An aspartate on the rim of a largely nonpolar surface was the most distinctive residue of this site on a PfkB family carbohydrate kinase from Alistipes. Every structure and outcome described here was computed, and none was measured.

Target sequence: TDVVCFGSLAQRSAASHATVVRFLDGVIRRERRTLRVFDVNLRQDFFSREVLEESMARCNILKISDEEAPRVAGCLTGCPDADAGGLCRELLDRRENLEMVILTEGAEGSRVFTRNRISAYVIPRGNRVRPVDTVGAGDSFTAAFCAMLAAGHDIWPAQAFASKVAAFVCSCAGATPEYPAAAKTEFLEAL

Starting minibinder, 63 residues: SPEDDAEFIDDMLEIVKELYRERVEELEESGESPSSGDIFLRIMRILKSIGLLSRRDKKVIRI

Predicted starting complex, target first:
Amino acid sequence: TDVVCFGSLAQRSAASHATVVRFLDGVIRRERRTLRVFDVNLRQDFFSREVLEESMARCNILKISDEEAPRVAGCLTGCPDADAGGLCRELLDRRENLEMVILTEGAEGSRVFTRNRISAYVIPRGNRVRPVDTVGAGDSFTAAFCAMLAAGHDIWPAQAFASKVAAFVCSCAGATPEYPAAAKTEFLEAL
Amino acid sequence: SPEDDAEFIDDMLEIVKELYRERVEELEESGESPSSGDIFLRIMRILKSIGLLSRRDKKVIRI
């Protein structure tokens, strides 16, 4: 196995969490070079401190969005106001298993933190998209980024490609009137 | 070089767009949502089909 991508949602029960942990431990024993990507992807109550800590212990690539960073910081440190970049650097410093942390920053781009450098990709203002449905954007970003790394490309070209793929996938979900994401979510929950 | 990377990325992106649109059209013709299924795996399959990932048993798992 060359790439394993996992998230918090698949670990919402104790049984599924244990299953994912056993699987990842098996991957680590057989092939340490496998890209093990933890895409945090927090939704409602589908995470716990234990899930975050055990998952972060078993990945070499961690992906967090700037929208998720306060909840991750709050869960792990009790300080949800921490700077997202600072959180990413602290996670790398504290966890020897992590090779990189991907911080996605929505329409503005992304930063990838490694022990040697930070790689930043800024989406040009004219190419920025306000997606109505962002579910596919994160998954498509992760797929494209990981494929580029597995193919041997450097971080910046992987960021650029992943950003462009994610923007395209969002455009395929259709453009809608510009409503705040919070307002739309609140309306849908009432239904 | 940055210029060579940009050109490579843009060329590859256009192929991905074409194949992704074809897949979306197939889903719509069958009455399914364009967001149906696992988008991570859909992108990975496209990228494998265009040769980005080597043919040497590269395996991708989504949990």

That aspartate, target D139, formed a salt bridge with binder R62, in a terminal strand that paired with the target's strand from D2 to C5. The binder's first helix lay along target F161, K164 and F168, while its second helix and the following loop covered target A143 to A151. Each step mutated the binder and was compared with the baseline, the best design up to that point.

After L52->V, K58->V, K59->N and I61->K, the binder was predicted to hold the target more loosely than the starting design did. The shorter V52 kept target A147 but lost M148 and A151, and V58 gave up a hydrogen bond to the target's A150 backbone. The strand stayed paired, although K61 put a charged side chain beside target F23. Any of these could have contributed, and the baseline stood.

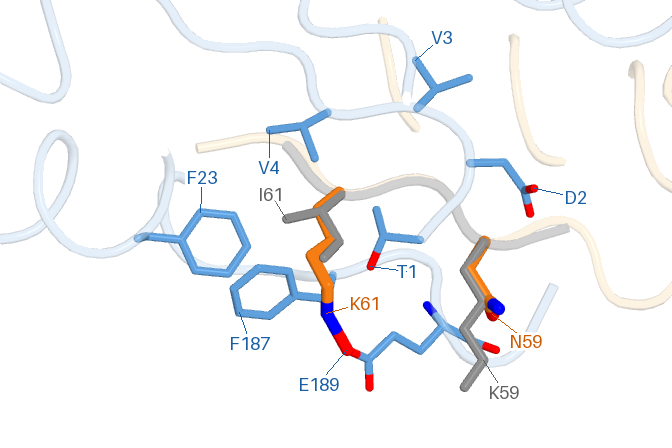
I61->K and K59->N near target D2, V3 and F23, with old side chains in gray, new ones in orange and target residues in blue. The close-ups each come from a single predicted structure, whose polar contacts are dashed; the discussion ignores those that don't recur across predictions.

D5->E, in the first helix, was likely neutral for binding and was not kept. The longer side chain hydrogen-bonded to target H153 and made fuller contact with P157, while binder I9 lost touch with target K164. The new bond may have been too exposed to water to add much.

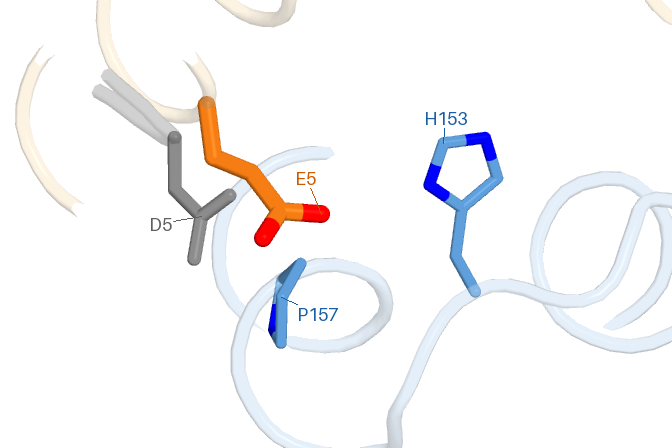
D5->E beside target H153 and P157.

According to the structural model, L53->K decreased binding. The loop leucine had rested against target A147, whereas lysine only grazed A151 and the binder shifted, with its L52 losing that same A151. An alanine surface offers nothing to balance a charge, which probably made lysine a poor substitute. The leucine stayed.

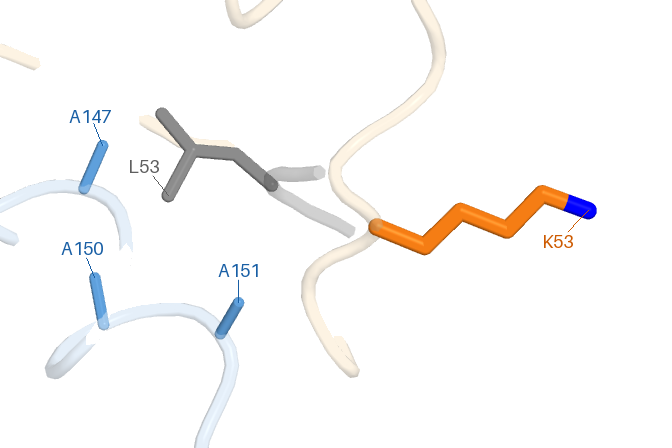
L53->K with target A147, A150 and A151.

Our model suggested that M12->Y, L13->F, M44->V and K58->V together greatly hindered recognition of the target. F13 reached target F168, but Y12 lost M148, V44 left A143 and A147 for A190, and V58 lost the bond to A150. Binder L52 also came away from target A147 and A151. Thinner coverage of the alanines was a plausible cause, though no single mutation could be blamed, and all were dropped.

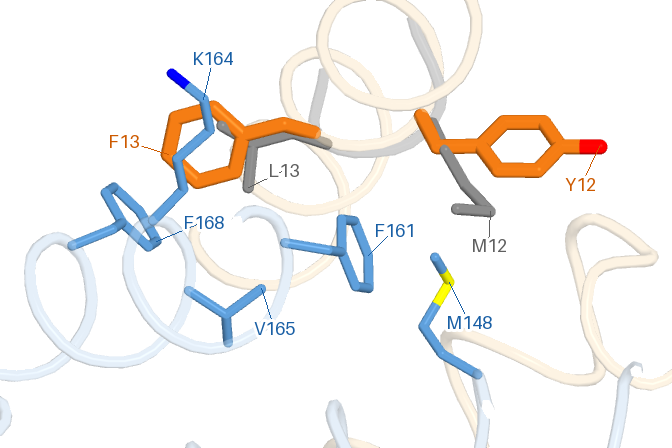
L13->F and M12->Y against target M148, F161, K164, V165 and F168.

With I61->Y in the strand, the binder was expected to grip the target more tightly, and this became the baseline. Tyrosine preserved the backbone hydrogen bonds to target V3 and C5 and the contact with F23, and it exchanged T1 for V4. Its broad ring probably covered this nonpolar patch better than isoleucine had. Elsewhere, binder S35 and L41 gained target P177 and L188, while binder K59 lost a backbone pairing with target D2.

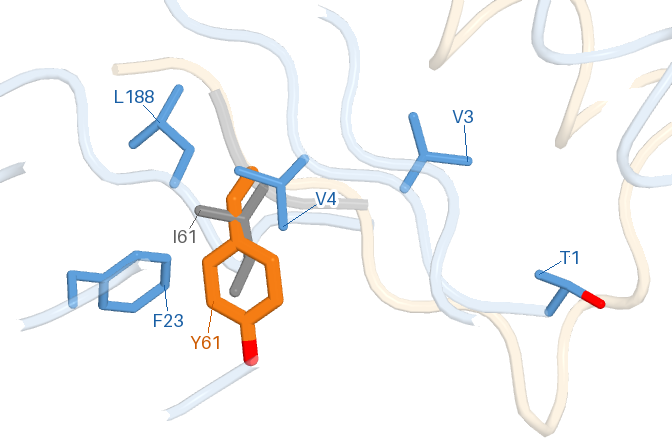
I61->Y among target T1, V3, V4, F23 and L188.

The combination of M12->Y, Y20->F, L53->K and R62->Q was likely very detrimental to binding and was discarded. The model could not place this binder reliably, so there were no new contacts to read. The set included the previously unfavorable K53 and removed the charge that paired with target D139, but it also altered helix residues facing target F161 and F168.

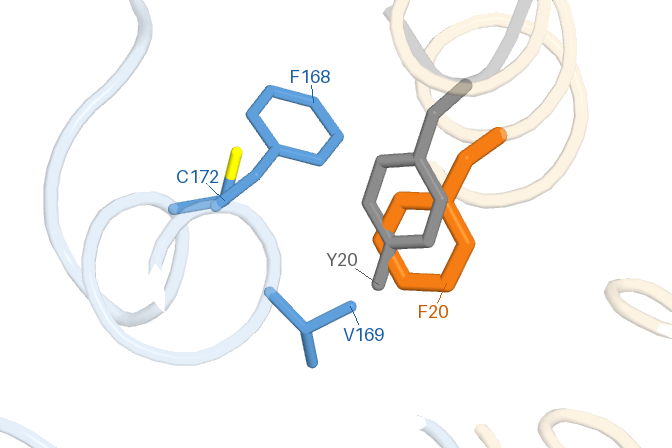
Y20->F with target F168, V169 and C172.

In the structural model, P34->V, I43->L, R45->Y and L53->F sharply decreased binding, leaving the baseline unchanged. V34 lost the proline's contact with target A173 and merely brushed G174, while L43 kept target S140 and V165 but lost A143. Y45 remained against target L191, and F53 added A150. Releasing a loop proline and reshaping a central side chain might both have been costly, but the step did not separate them.

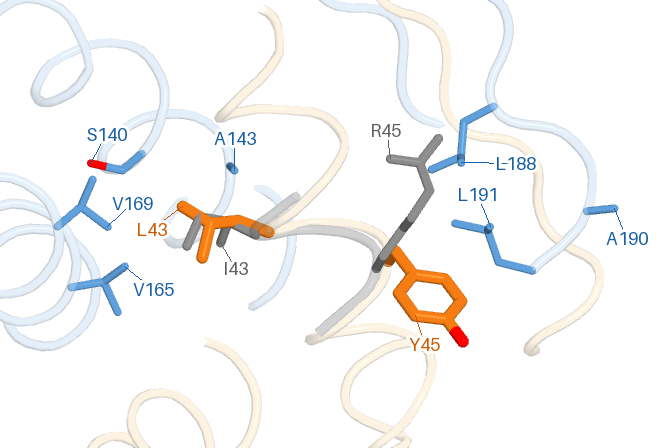
I43->L and R45->Y near target S140, A143, V165 and L191.

Our model suggested that I43->W, L52->I, K59->G and Y61->F severely impaired recognition, and none was retained. No dependable bound structure emerged. Tryptophan may have been too bulky for the space by target S140, A143 and V165, and glycine tends to loosen a strand. Whether Y61 needed its hydroxyl remained unknown.

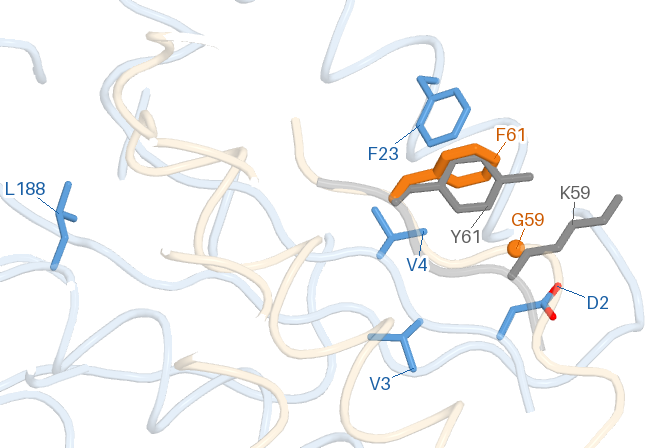
Y61->F and K59->G beside target D2, V3, V4 and F23.

After M12->W, K17->I, Y20->L and I43->H, the predicted hold was far looser than the baseline's, and the set was dropped. The binder's position was again too uncertain to interpret. Three mutations reshaped the helix face that had met target M148, F161 and F168, and the fourth put a polar ring in a mostly nonpolar spot, so the cause stayed unresolved.

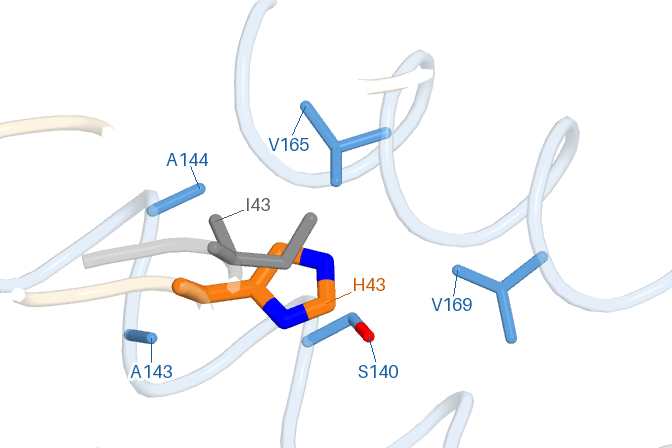
I43->H among target S140, A143, A144, V165 and V169.

R62->E alone was likely highly detrimental to binding. Arginine had formed the salt bridge with target D139, despite lying near the target's positively charged R43. Glutamate lost that bridge and made only glancing contact with target C5, and binder F40 also lost D139. Pairing with the aspartate apparently mattered more than relieving repulsion from the target's arginine, and R62 was retained.

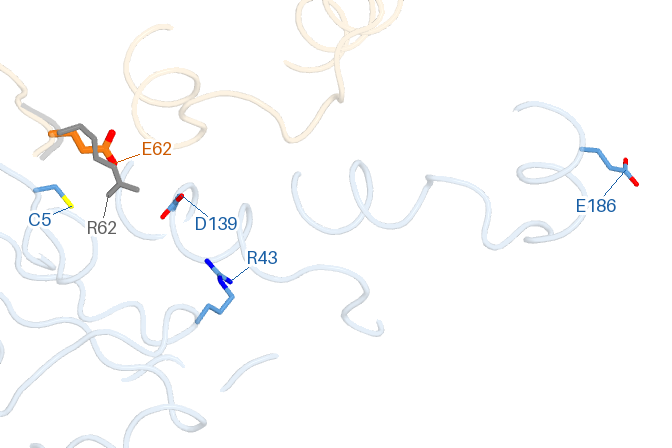
R62->E with target C5, R43, D139 and E186.

According to the model, R62->F also decreased binding by a large margin and was not kept. The ring lay against target C5 and D139, and the residue's backbone hydrogen-bonded with target E186, yet the salt bridge was gone. Since a neutral replacement fared poorly as well as an acidic one, loss of the charge pair was the simplest shared explanation.

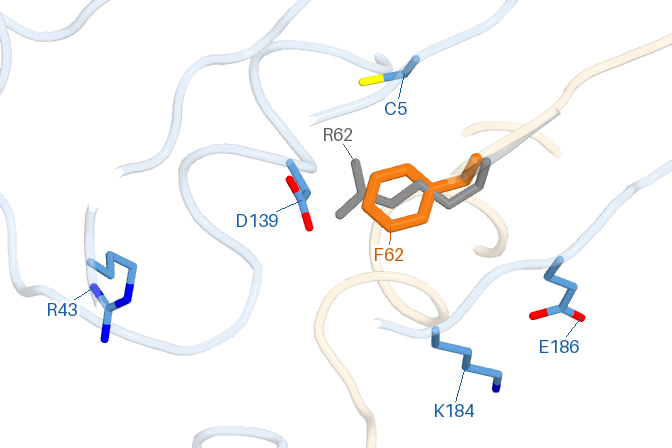
R62->F with target C5, R43, D139, K184 and E186.

Our model suggested that D5->E, K48->L, S49->E and K58->V enhanced recognition, and all four entered the baseline. Their own contacts explained little: E5 and V58 stayed against target P157 and T1, E49 had no stable partner, and L48 gave up a hydrogen bond to the target's L191 backbone. However, binder M44 regained target A147, and binder L53 spread onto target A150 and A151. Closer seating on these alanines may have supplied the gain, which belonged to the set as a whole.

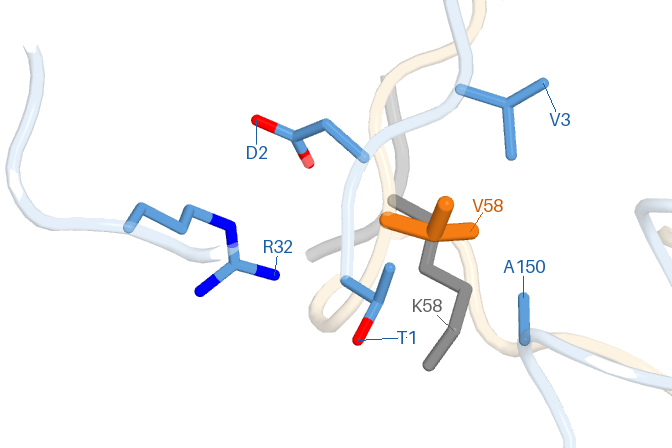
K58->V near target T1, D2, V3, R32 and A150.

After L52->V alone, the binder was predicted to hold on more loosely than the new baseline, so leucine stayed. It had reached target A147, M148 and A151, whereas valine lost the methionine and only skimmed the alanines. As in the first step, valine seemed too short to span this patch.

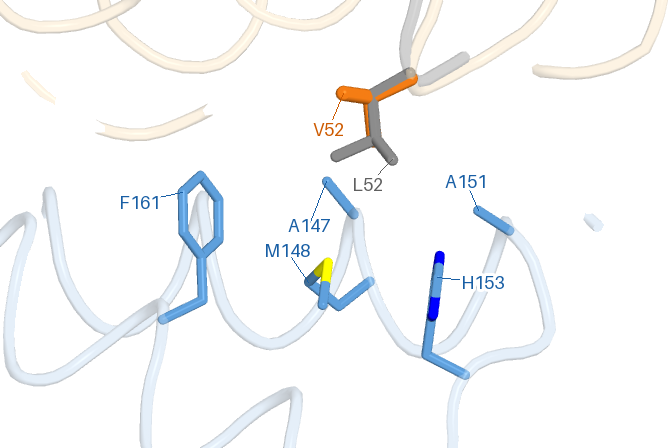
L52->V facing target A147, M148, A151, H153 and F161.

V60->I was likely neutral for binding and was not carried forward. Both residues lay against target L191, and I60 added a backbone hydrogen bond with it. Both are beta-branched, nonpolar and comfortable in a strand, which may explain why the swap mattered so little.

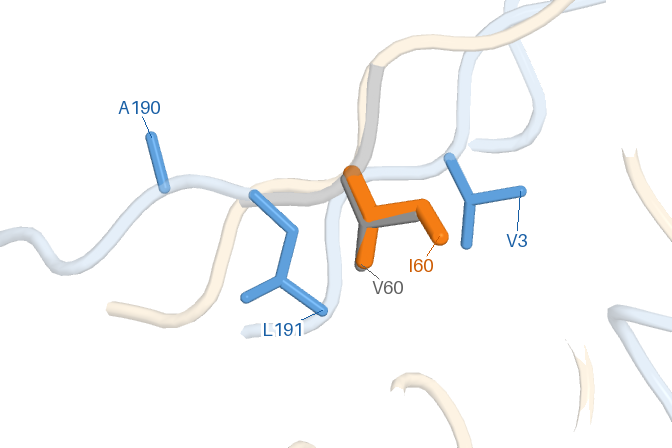
V60->I beside target V3, A190 and L191.

In the structural model, F40->Y, V58->L, V60->N and Y61->P greatly decreased binding, and the baseline stood. Proline has no backbone NH to donate, and position 61 lost its pairing with target V3 and C5 along with its contacts to V4 and F23. The binder shifted: N60 bonded to the target's C5 backbone, L58 left target T1, and Y40 lost target C5 and T142. Disrupted strand pairing was a likely contributor, though it was not isolated.

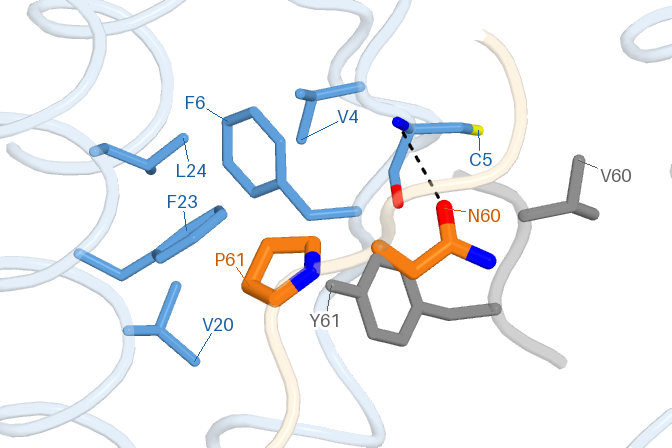
Y61->P and V60->N near target V4, C5, F6 and F23, with the old binder laid onto the new pose.

Our model suggested that Y61->V strongly hindered recognition, and tyrosine was kept. Valine maintained the backbone bonds to target V3 and C5, still touched V4 and F23, and added T1, so the identity of its partners did not explain the loss. Given the earlier gain over isoleucine, the area covered by the ring probably mattered.

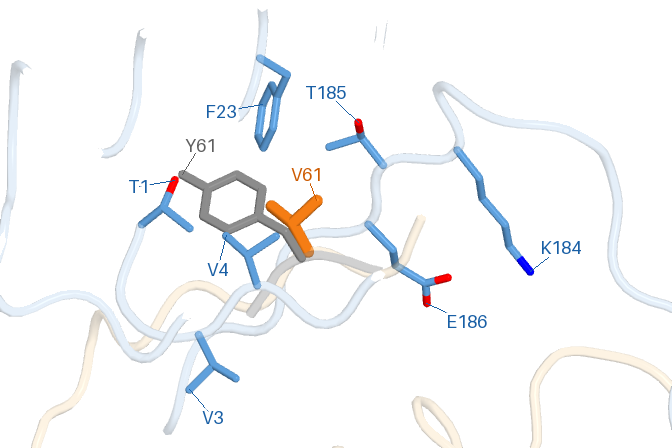
Y61->V with target T1, V3, V4 and F23.

After E5->D, D38->E, L41->M and L47->I, the modelled hold was much looser, and these were dropped. I47 added target A144 and A147, and E38 escaped the like charge of target D139, but M41 lost target L191 and D5 scarcely reached P157. The binder moved, taking its L52 and L53 off target A147 and its I39 off target G136. That displacement may have outweighed the local gains.

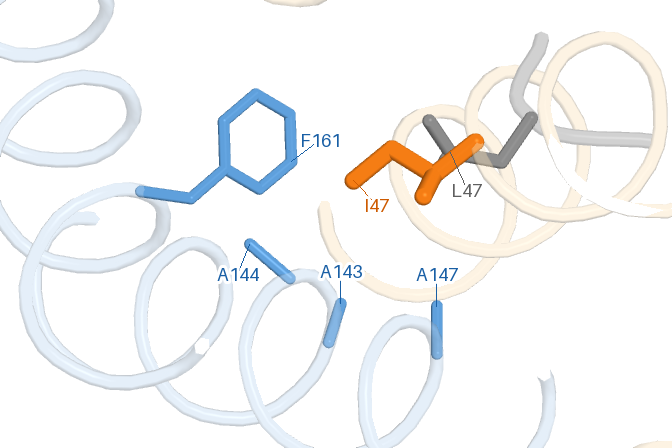
L47->I among target A143, A144, A147 and F161.

The best design overall carried I61->Y together with D5->E, K48->L, S49->E and K58->V. It was predicted to bind far better than the start, with a confidently modelled interface.

Final sequence: SPEDEAEFIDDMLEIVKELYRERVEELEESGESPSSGDIFLRIMRILLEIGLLSRRDVKVYRI

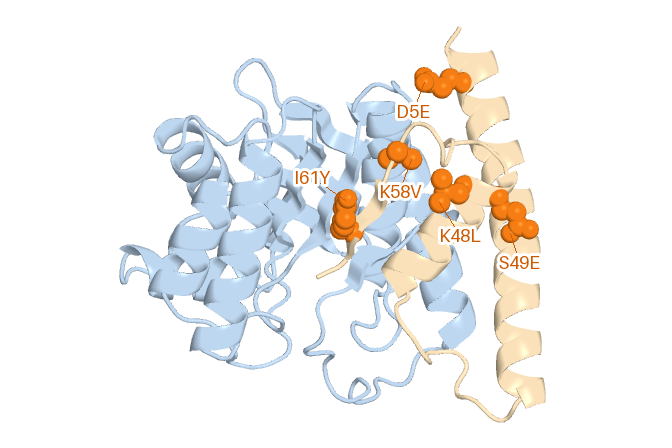
The final complex, with the target in pale blue, the binder in pale orange and side chains that differ from the start as orange spheres.

Taken together, the predictions favored a binder strand paired with target V3 and C5, carrying tyrosine at 61 against target V4 and F23 and arginine at 62 against target D139. Binder position 60 accepted valine or isoleucine. Over target A147, M148, A150 and A151, they favored leucines at binder positions 52 and 53, which supplied both reach and a nonpolar surface.

The rest of the interface was supported less directly, because its residues changed only in groups or not at all. Binder F40, I43, M44 and L47 provided nonpolar cover around target A143, A147, F161 and V165. Binder I9, M12, L13 and Y20 followed the target helix from F161 to C172, with binder D10 pairing with target K164.

The clearest things to avoid were losing the positive charge at binder position 62, shrinking 61 or 52 to valine, and placing lysine at 53. On weaker evidence from grouped mutations, the predictions also disfavored proline or glycine in the strand and bulky rings at binder positions 12 and 43.